# Mutating a minibinder against a DUF2442 protein

The surface this binder covered, on a DUF2442 domain-containing protein from Campylobacterales, had three parts: an acidic stretch made mostly of loops, a hydrophobic patch rich in aromatic rings, and the C-terminal tail. The 65-residue minibinder met them mainly with its first two helices and the loop between them. All structures and binding outcomes here were computed, not measured.

Target sequence: MMLSIIKAEYLDSYKLSIEFSDGRSGIVDLESMVKSFKPFHSLQNKNLFSKFEVDYTIRWSDELDIAPEYLYFKAFENDQNLKPLFDEWGYVA

Starting binder: HPLLELLRRQRTLVAIRHTLYFVSGADPEGENGKLAREIYDKVKDLDLDDPEDREKFRKVMAEYN

Backbone model:
């Protein structure tokens, strides 16, 4: 089953509340992403960051979206029950 | 290969390159991290605003599908 985003809501700063297709919800902080990865640098402008669409993932433009698996990792990286999944993806916490 | 299956689901080159970037740094000694580093090094300097570089990016990814 493919992971996807069902709903997302801008909270503040670079934080989003996200509901995933598996029924889990979590808060994701994307500050490190927008500051460390050059293609996302424009999203440091919170007016742009907060104006996204939800499709199968969060999308800021036709050419600017992010993997839902990365969002899932950022939301639940401390959940030890999910470690086998993250190891499979290559997201080592 | 789990990394390649993950990348096939992603719809933009930016998302693919971000996944390669992140996995290569997070799991540098693992099989996924080593593969991510190999692919990332081929695409990290491409200008995704340039149609020719976007096509080159897609051709690199096709080598791994």
């Amino acid at each position: 089953m493919m992971l996807s985003i069902i709903k997302a809501e801008y909270l503040d700063s670079y934080k989003l509340s996200i509901e995933f297709s598996d029924g889990r919800s979590g808060i994701v902080d994307l500050e490190s992403m927008v500051k460390s990865f050059k293609p996302f640098h424009s999203l440091q402008n919170k007016n742009l960051f907060s104006k996204f669409e939800v499709d199968y993932t969060i999308r800021w433009s036709d050419e600017l979206d992010i993997a839902p698996e990365y969002l899932y990792f950022k939301a639940f990286e401390n959940d030890q029950n999910l470690k086998p999944l993250f190891d499979e993806w290559g997201y080592v916490a | 290969h789990p990394l390649l299956e993950l990348l096939r689901r992603q719809r933009t080159l930016v998302a693919i390159r971000h996944t390669l970037y992140f996995v290569s740094g997070a799991d540098p000694e693992g099989e996924n991290g080593k593969l991510a580093r190999e692919i990332y090094d081929k695409v990290k300097d491409l200008d995704l605003d340039d149609p020719e570089d976007r096509e080159k990016f897609r051709k690199v990814m096709a080598e791994y599908n």

Each mutant was built from and compared with the best design up to that point, which I'll call the baseline. All mutations were in the binder.

## 1. R17M

R17, in the binder's helix 2, lay against target F37. Relative to the starting baseline, R17M was predicted to favor complex formation, and it was carried forward. M17 kept the contact, and binder H18 picked up target M33. Methionine probably suited the phenyl ring by offering a flexible, greasy side chain without bringing a charge along.

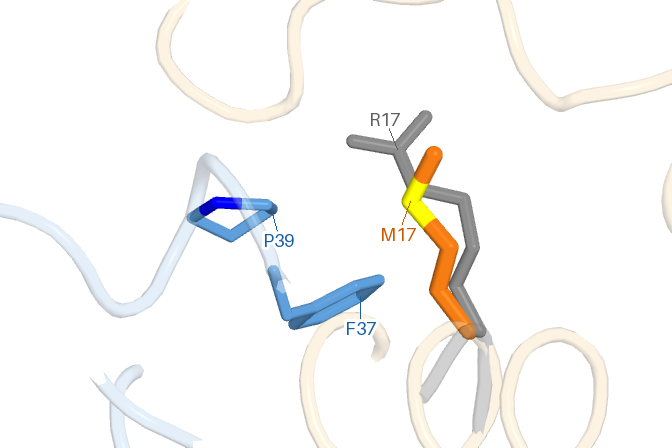
R17M near target F37 and P39, with the old side chain in gray, the new one in orange and target residues in blue. Here and below, any dashes link polar atoms that lie close in one sampled model; some don't hold up in repeat predictions, and the text doesn't count them.

## 2. N32W

Binder N32, in helix 3, hydrogen-bonded to the backbone of target E88. The predicted consequence of N32W was weakened binding, so asparagine stayed. The tryptophan rested on target E88, W89 and G90, but the hydrogen bond was gone. Binder L6 also lost target W89, and binder H18 lost target M33. The added ring surface apparently did not repay those losses.

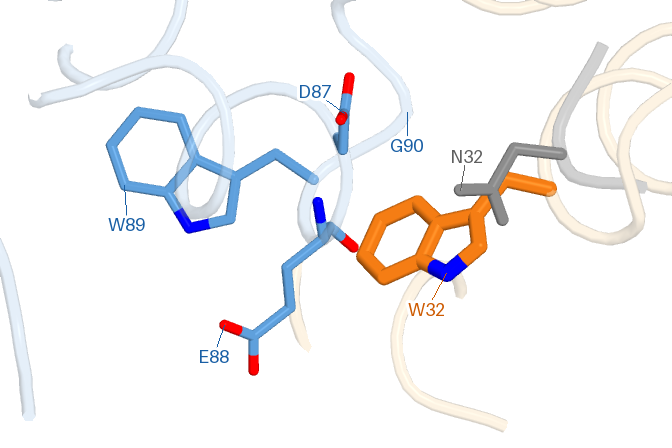
N32W beside target D87, E88, W89 and G90.

## 3. T12K/D27G

Binder T12, in the loop before helix 2, touched target E63 and hydrogen-bonded to target D65. Binder D27, in the loop after that helix, touched target G90 and V92. The pair seemed to hurt predicted binding badly and was dropped. The binder could not be placed reliably, so there were no new contacts to read. Lysine near two acids looks attractive, but it may have been a poor substitute for threonine's compact hydroxyl, while glycine may have loosened the other loop. Either could have been responsible.

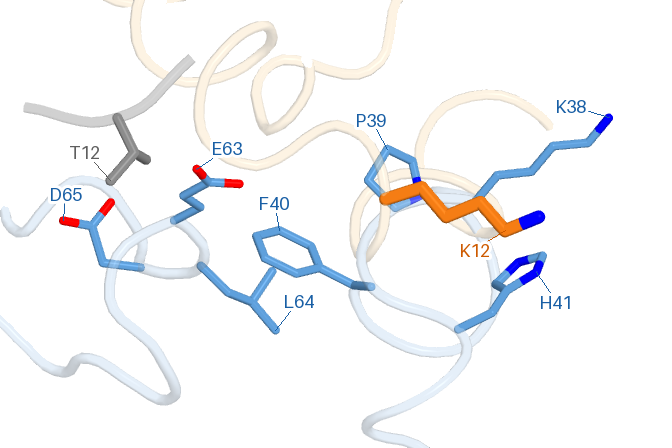
T12K, with the mutant laid onto the earlier design's pose, near target residues including F40, E63 and D65.

## 4. T12H

Here binder T12, with its hydrogen bond to target D65, was changed alone. Compared with the baseline, T12H seemed to disfavor the modelled complex and was not kept. Histidine still touched target E63 and D65 but made no hydrogen bond, and binder V14 lost target P39. My reading is that threonine held its donor at a distance that longer side chains could not easily match.

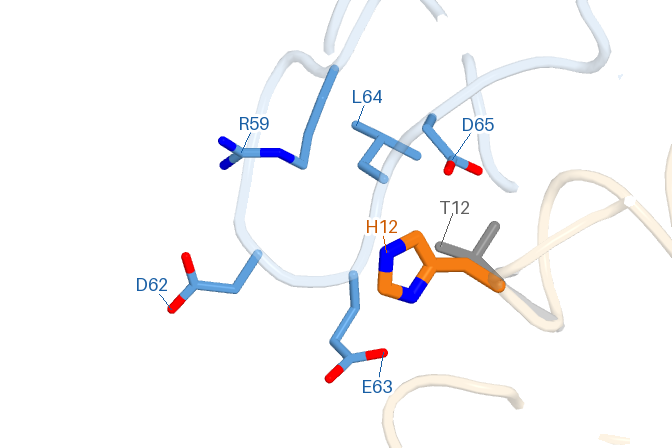
T12H among target R59, D62, E63, L64 and D65.

## 5. A15L

Binder A15, in helix 2, set its methyl group against target I66. A15L resulted in greatly weakened predicted binding, and alanine was retained. No trustworthy bound arrangement emerged. A likely explanation is that the helix ran too close to the target here to fit a leucine, however suitable its hydrophobic chemistry.

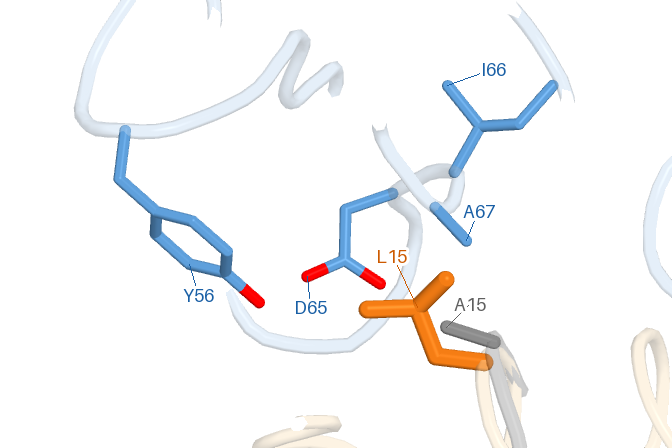
A15L with target Y56, D65, I66 and A67.

## 6. V14A

Binder V14, early in helix 2, contacted target P39, F40 and L64. V14A seemed not to matter for predicted binding, and the baseline stood. Alanine reached only target F40, while binder L48 gained a contact with target P39. That may have compensated, or valine's extra contacts may simply have been worth little.

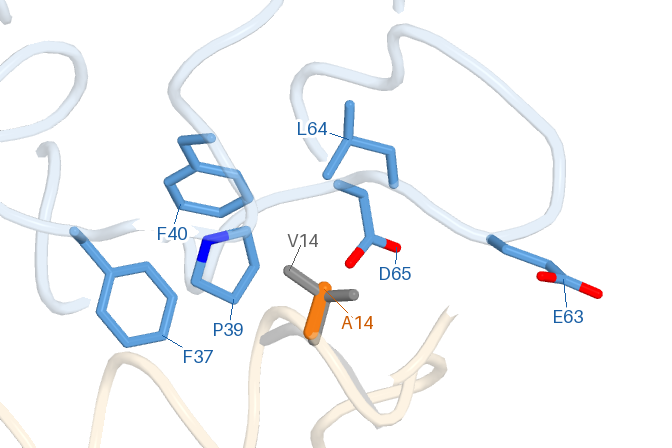
V14A facing target residues including P39, F40 and L64.

## 7. Y21R

Binder Y21, farther along helix 2, leaned on target F37. Relative to the baseline, Y21R was predicted to leave complex formation about the same, so tyrosine stayed. Arginine kept the ring contact and added a hydrogen bond to the backbone of target S36. Its long aliphatic stem probably stood in for the aromatic ring, and the new bond brought no evident net gain.

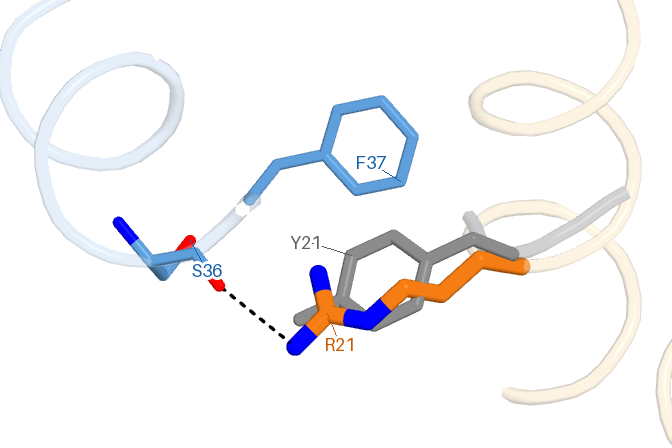
Y21R next to target S36 and F37.

## 8. P2I

Binder P2, at the start of helix 1, only grazed target E88. The computed effect of P2I was strengthened binding, and it joined R17M in the baseline. Isoleucine settled against both target E88 and W89. The branched hydrocarbon plausibly covered a little of the tryptophan surface that proline had not reached.

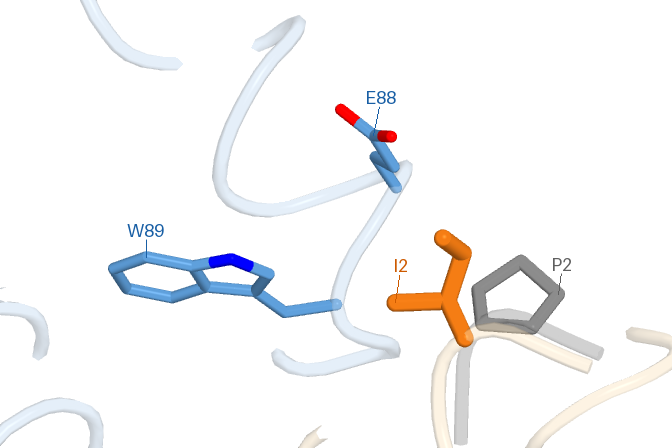
P2I alongside target E88 and W89.

## 9. R11M/A15L

Binder R11, in the first loop, formed a salt bridge with target D55 and lay on target Y56, while binder A15 touched target D65 and I66. These mutations appeared to hurt modelled binding severely, and neither was kept. The prediction gave no dependable docking. Since A15L alone had done the same, crowding at position 15 was a sufficient explanation, and the result said little about R11M.

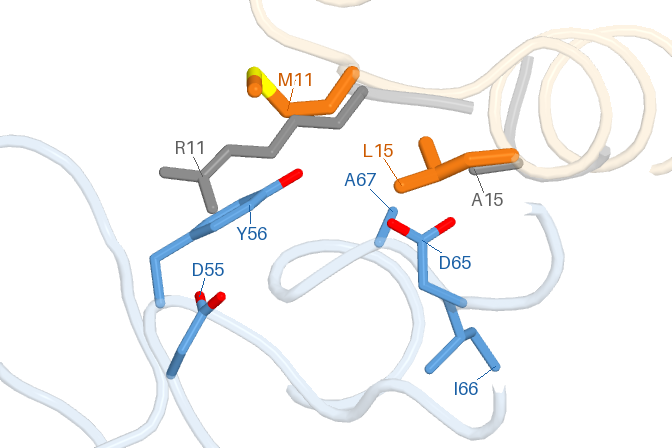
R11M/A15L with target D55, Y56, D65, I66 and A67.

## 10. F22Y

Binder F22, in helix 2, sat among the rings of target Y70, F73 and Y91. Against the baseline, F22Y seemed to leave predicted complex formation unaffected, and phenylalanine remained. Tyrosine had the same partners, which suggests that the ring did the work and the hydroxyl was merely tolerated.

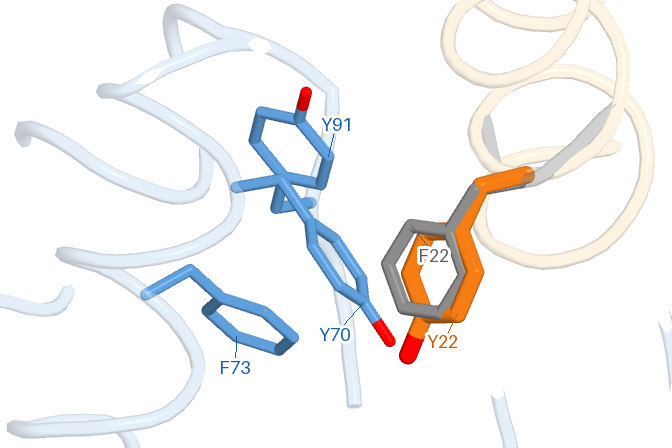
F22Y among target Y70, F73 and Y91.

## 11. A26Y

Binder A26, at the end of helix 2, lightly brushed target G90 and V92. The consequence of A26Y was much weaker predicted binding, so it was discarded. Yet the tyrosine reached target F73, Y91, V92 and A93, and those contacts do not explain the loss. Possibly the bulky ring forced an awkward fit with the target's tail.

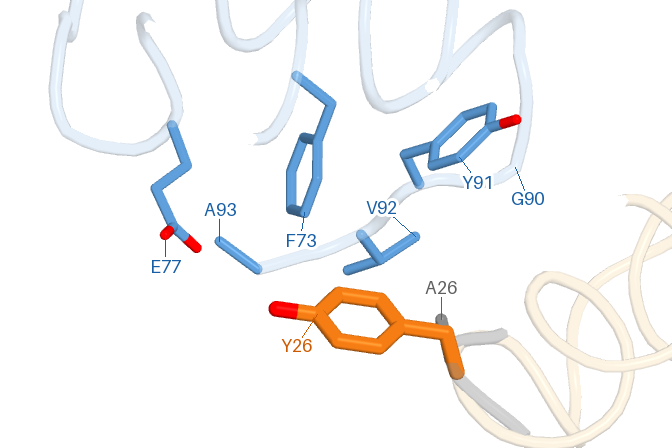
A26Y near target residues including F73, Y91, V92 and A93.

## 12. H18R

Binder H18, midway along helix 2, was surrounded by target M33, F37, F40 and Y70. H18R looked very harmful to computed binding, and histidine was kept. Arginine still touched target F37 and Y70, even hydrogen-bonding to the latter, but lost target M33 and F40. A compact ring that can stay neutral probably filled this hydrophobic patch better than a long, charged chain.

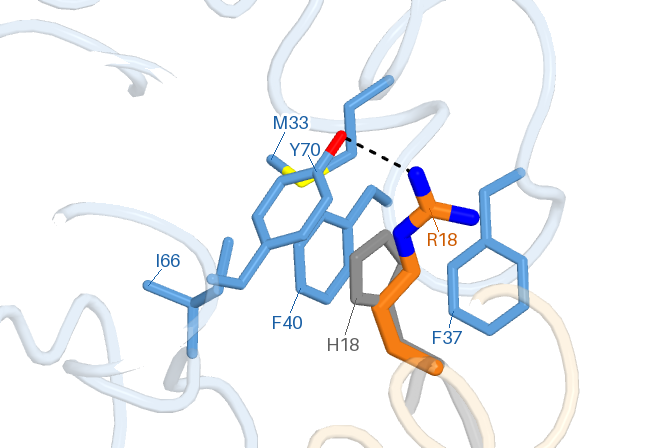
H18R with target M33, F37, F40, I66 and Y70.

## 13. A15F

Binder A15, against target D65 and I66, was now replaced by an aromatic residue. Relative to the baseline, A15F was predicted to strongly disfavor complex formation and was rejected. The ring contacted target F40, I66, A67 and Y70, and binder L6 gained target Y91. Farther away, binder V23 and D27 lost target G90, and binder N32 lost its hydrogen bond to target E88. As with leucine, I suspect the bulk did not fit, in this case levering the binder away from part of the tail.

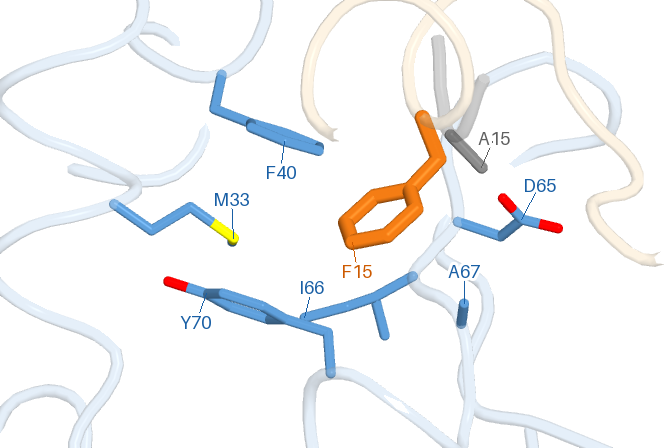
A15F amid target residues including F40, I66, A67 and Y70.

## 14. Q10R/D27N

Binder Q10, in the first loop, touched target A67, and binder D27 rested on target G90 and V92. Together the mutations strengthened predicted binding, and both entered the baseline. R10 kept target A67 and added a salt bridge to target E69 and a hydrogen bond to target Y56. N27 kept target G90 and hydrogen-bonded to the backbone of target V92. Next door, binder A26 gained contact with target Y91 and a main-chain hydrogen bond with target A93.

Both made chemical sense: arginine complements an acidic surface, and asparagine can donate a hydrogen bond while removing a negative charge near the target's C-terminus. Neither was tested alone, so the credit could not be divided.

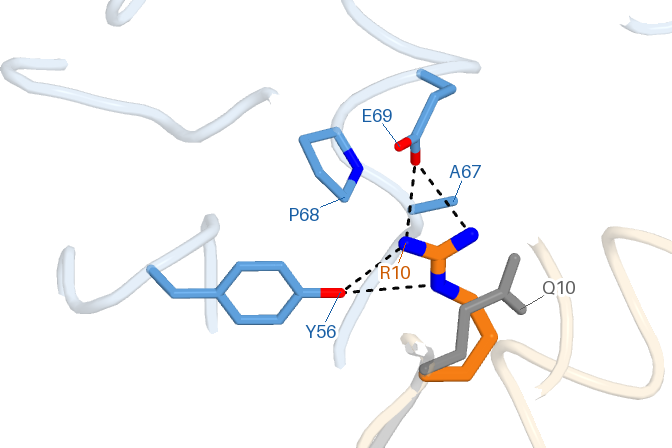
Q10R beside target Y56, A67, P68 and E69.

## 15. R11Q

Binder R11 still paired with target D55 and lay across target Y56. R11Q seemed to make little difference to predicted binding, and the baseline kept arginine. Glutamine stayed on target Y56 and traded the salt bridge for a hydrogen bond to target R59, while binder R10 lost its bond to target Y56. The salt bridge was apparently replaceable.

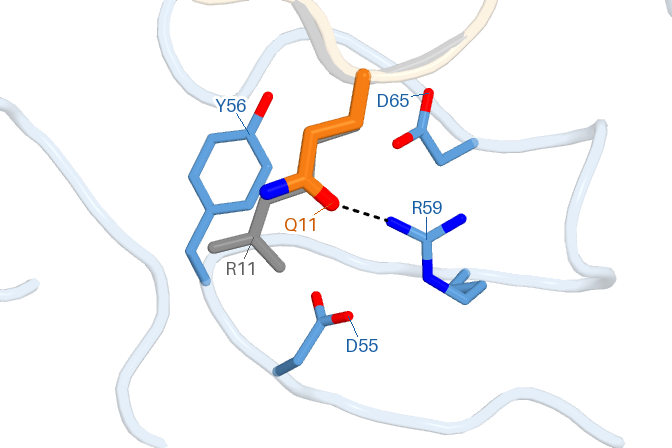
R11Q with target D55, Y56, R59 and D65.

## 16. R9V/V14F

Binder R9, at the end of helix 1, touched target M2, formed a salt bridge with target E69 and hydrogen-bonded through its backbone to target Y56. Binder V14 contacted target P39, F40 and L64. Compared with the baseline, R9V/V14F seemed to heavily disfavor the modelled complex and was not adopted.

V9 kept its other contacts but lost the salt bridge, and F14 had the same partners as the valine it replaced. Binder R10 and N27 lost their hydrogen bonds to target Y56 and V92, respectively, although N27 now touched target V92 and A93, and binder Y21 bonded to the backbone of target S36. The missing charge, crowding at position 14, or both could have caused the decline.

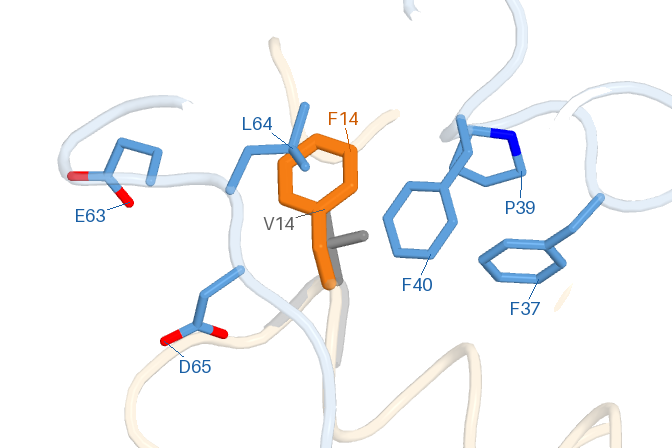
V14F near target residues including P39, F40 and L64.

## What this target wants from a binder

The best design was R17M/P2I/Q10R/D27N. It was predicted to bind far better than the starting binder, with a confidently modelled interface.

Final binder: HILLELLRRRRTLVAIMHTLYFVSGANPEGENGKLAREIYDKVKDLDLDDPEDREKFRKVMAEYN

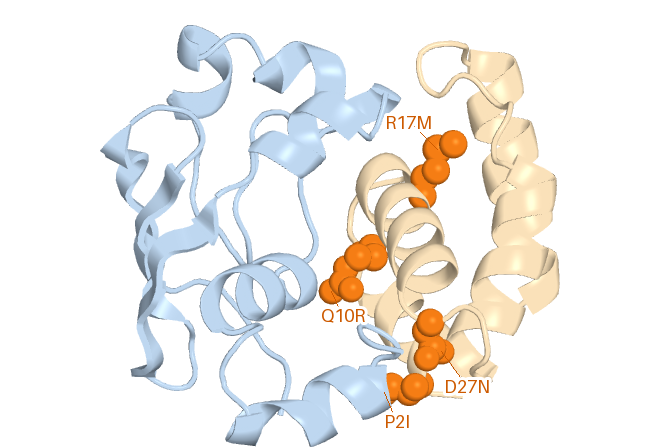
The whole final complex, with the target in pale blue, the binder in pale orange and side chains that differ from the start as orange spheres.

On the hydrophobic patch, the predictions favored a closely seated helix 2, with tiny alanine at binder position 15, methionine over arginine at 17, compact histidine at 18, and an aromatic ring, either phenylalanine or tyrosine, at 22. Position 14 tolerated alanine, and 21 tolerated arginine.

Along the acidic stretch, they favored threonine at binder position 12, hydrogen-bonded to target D65. The best design also aimed binder R9 and R10 at target E69, though each was changed only as part of a pair. Position 11 did about as well with neutral glutamine.

At the target's tail, the predictions favored isoleucine at binder position 2, small alanine at 26, and asparagines bonding to the target backbone at 32 and possibly 27. The changes to avoid were added bulk at 15, 26 or 32, arginine at 18, and loss of the hydroxyl at 12. Several large side chains touched more of the target while weakening predicted binding, so a close fit appeared to matter more than extra contact.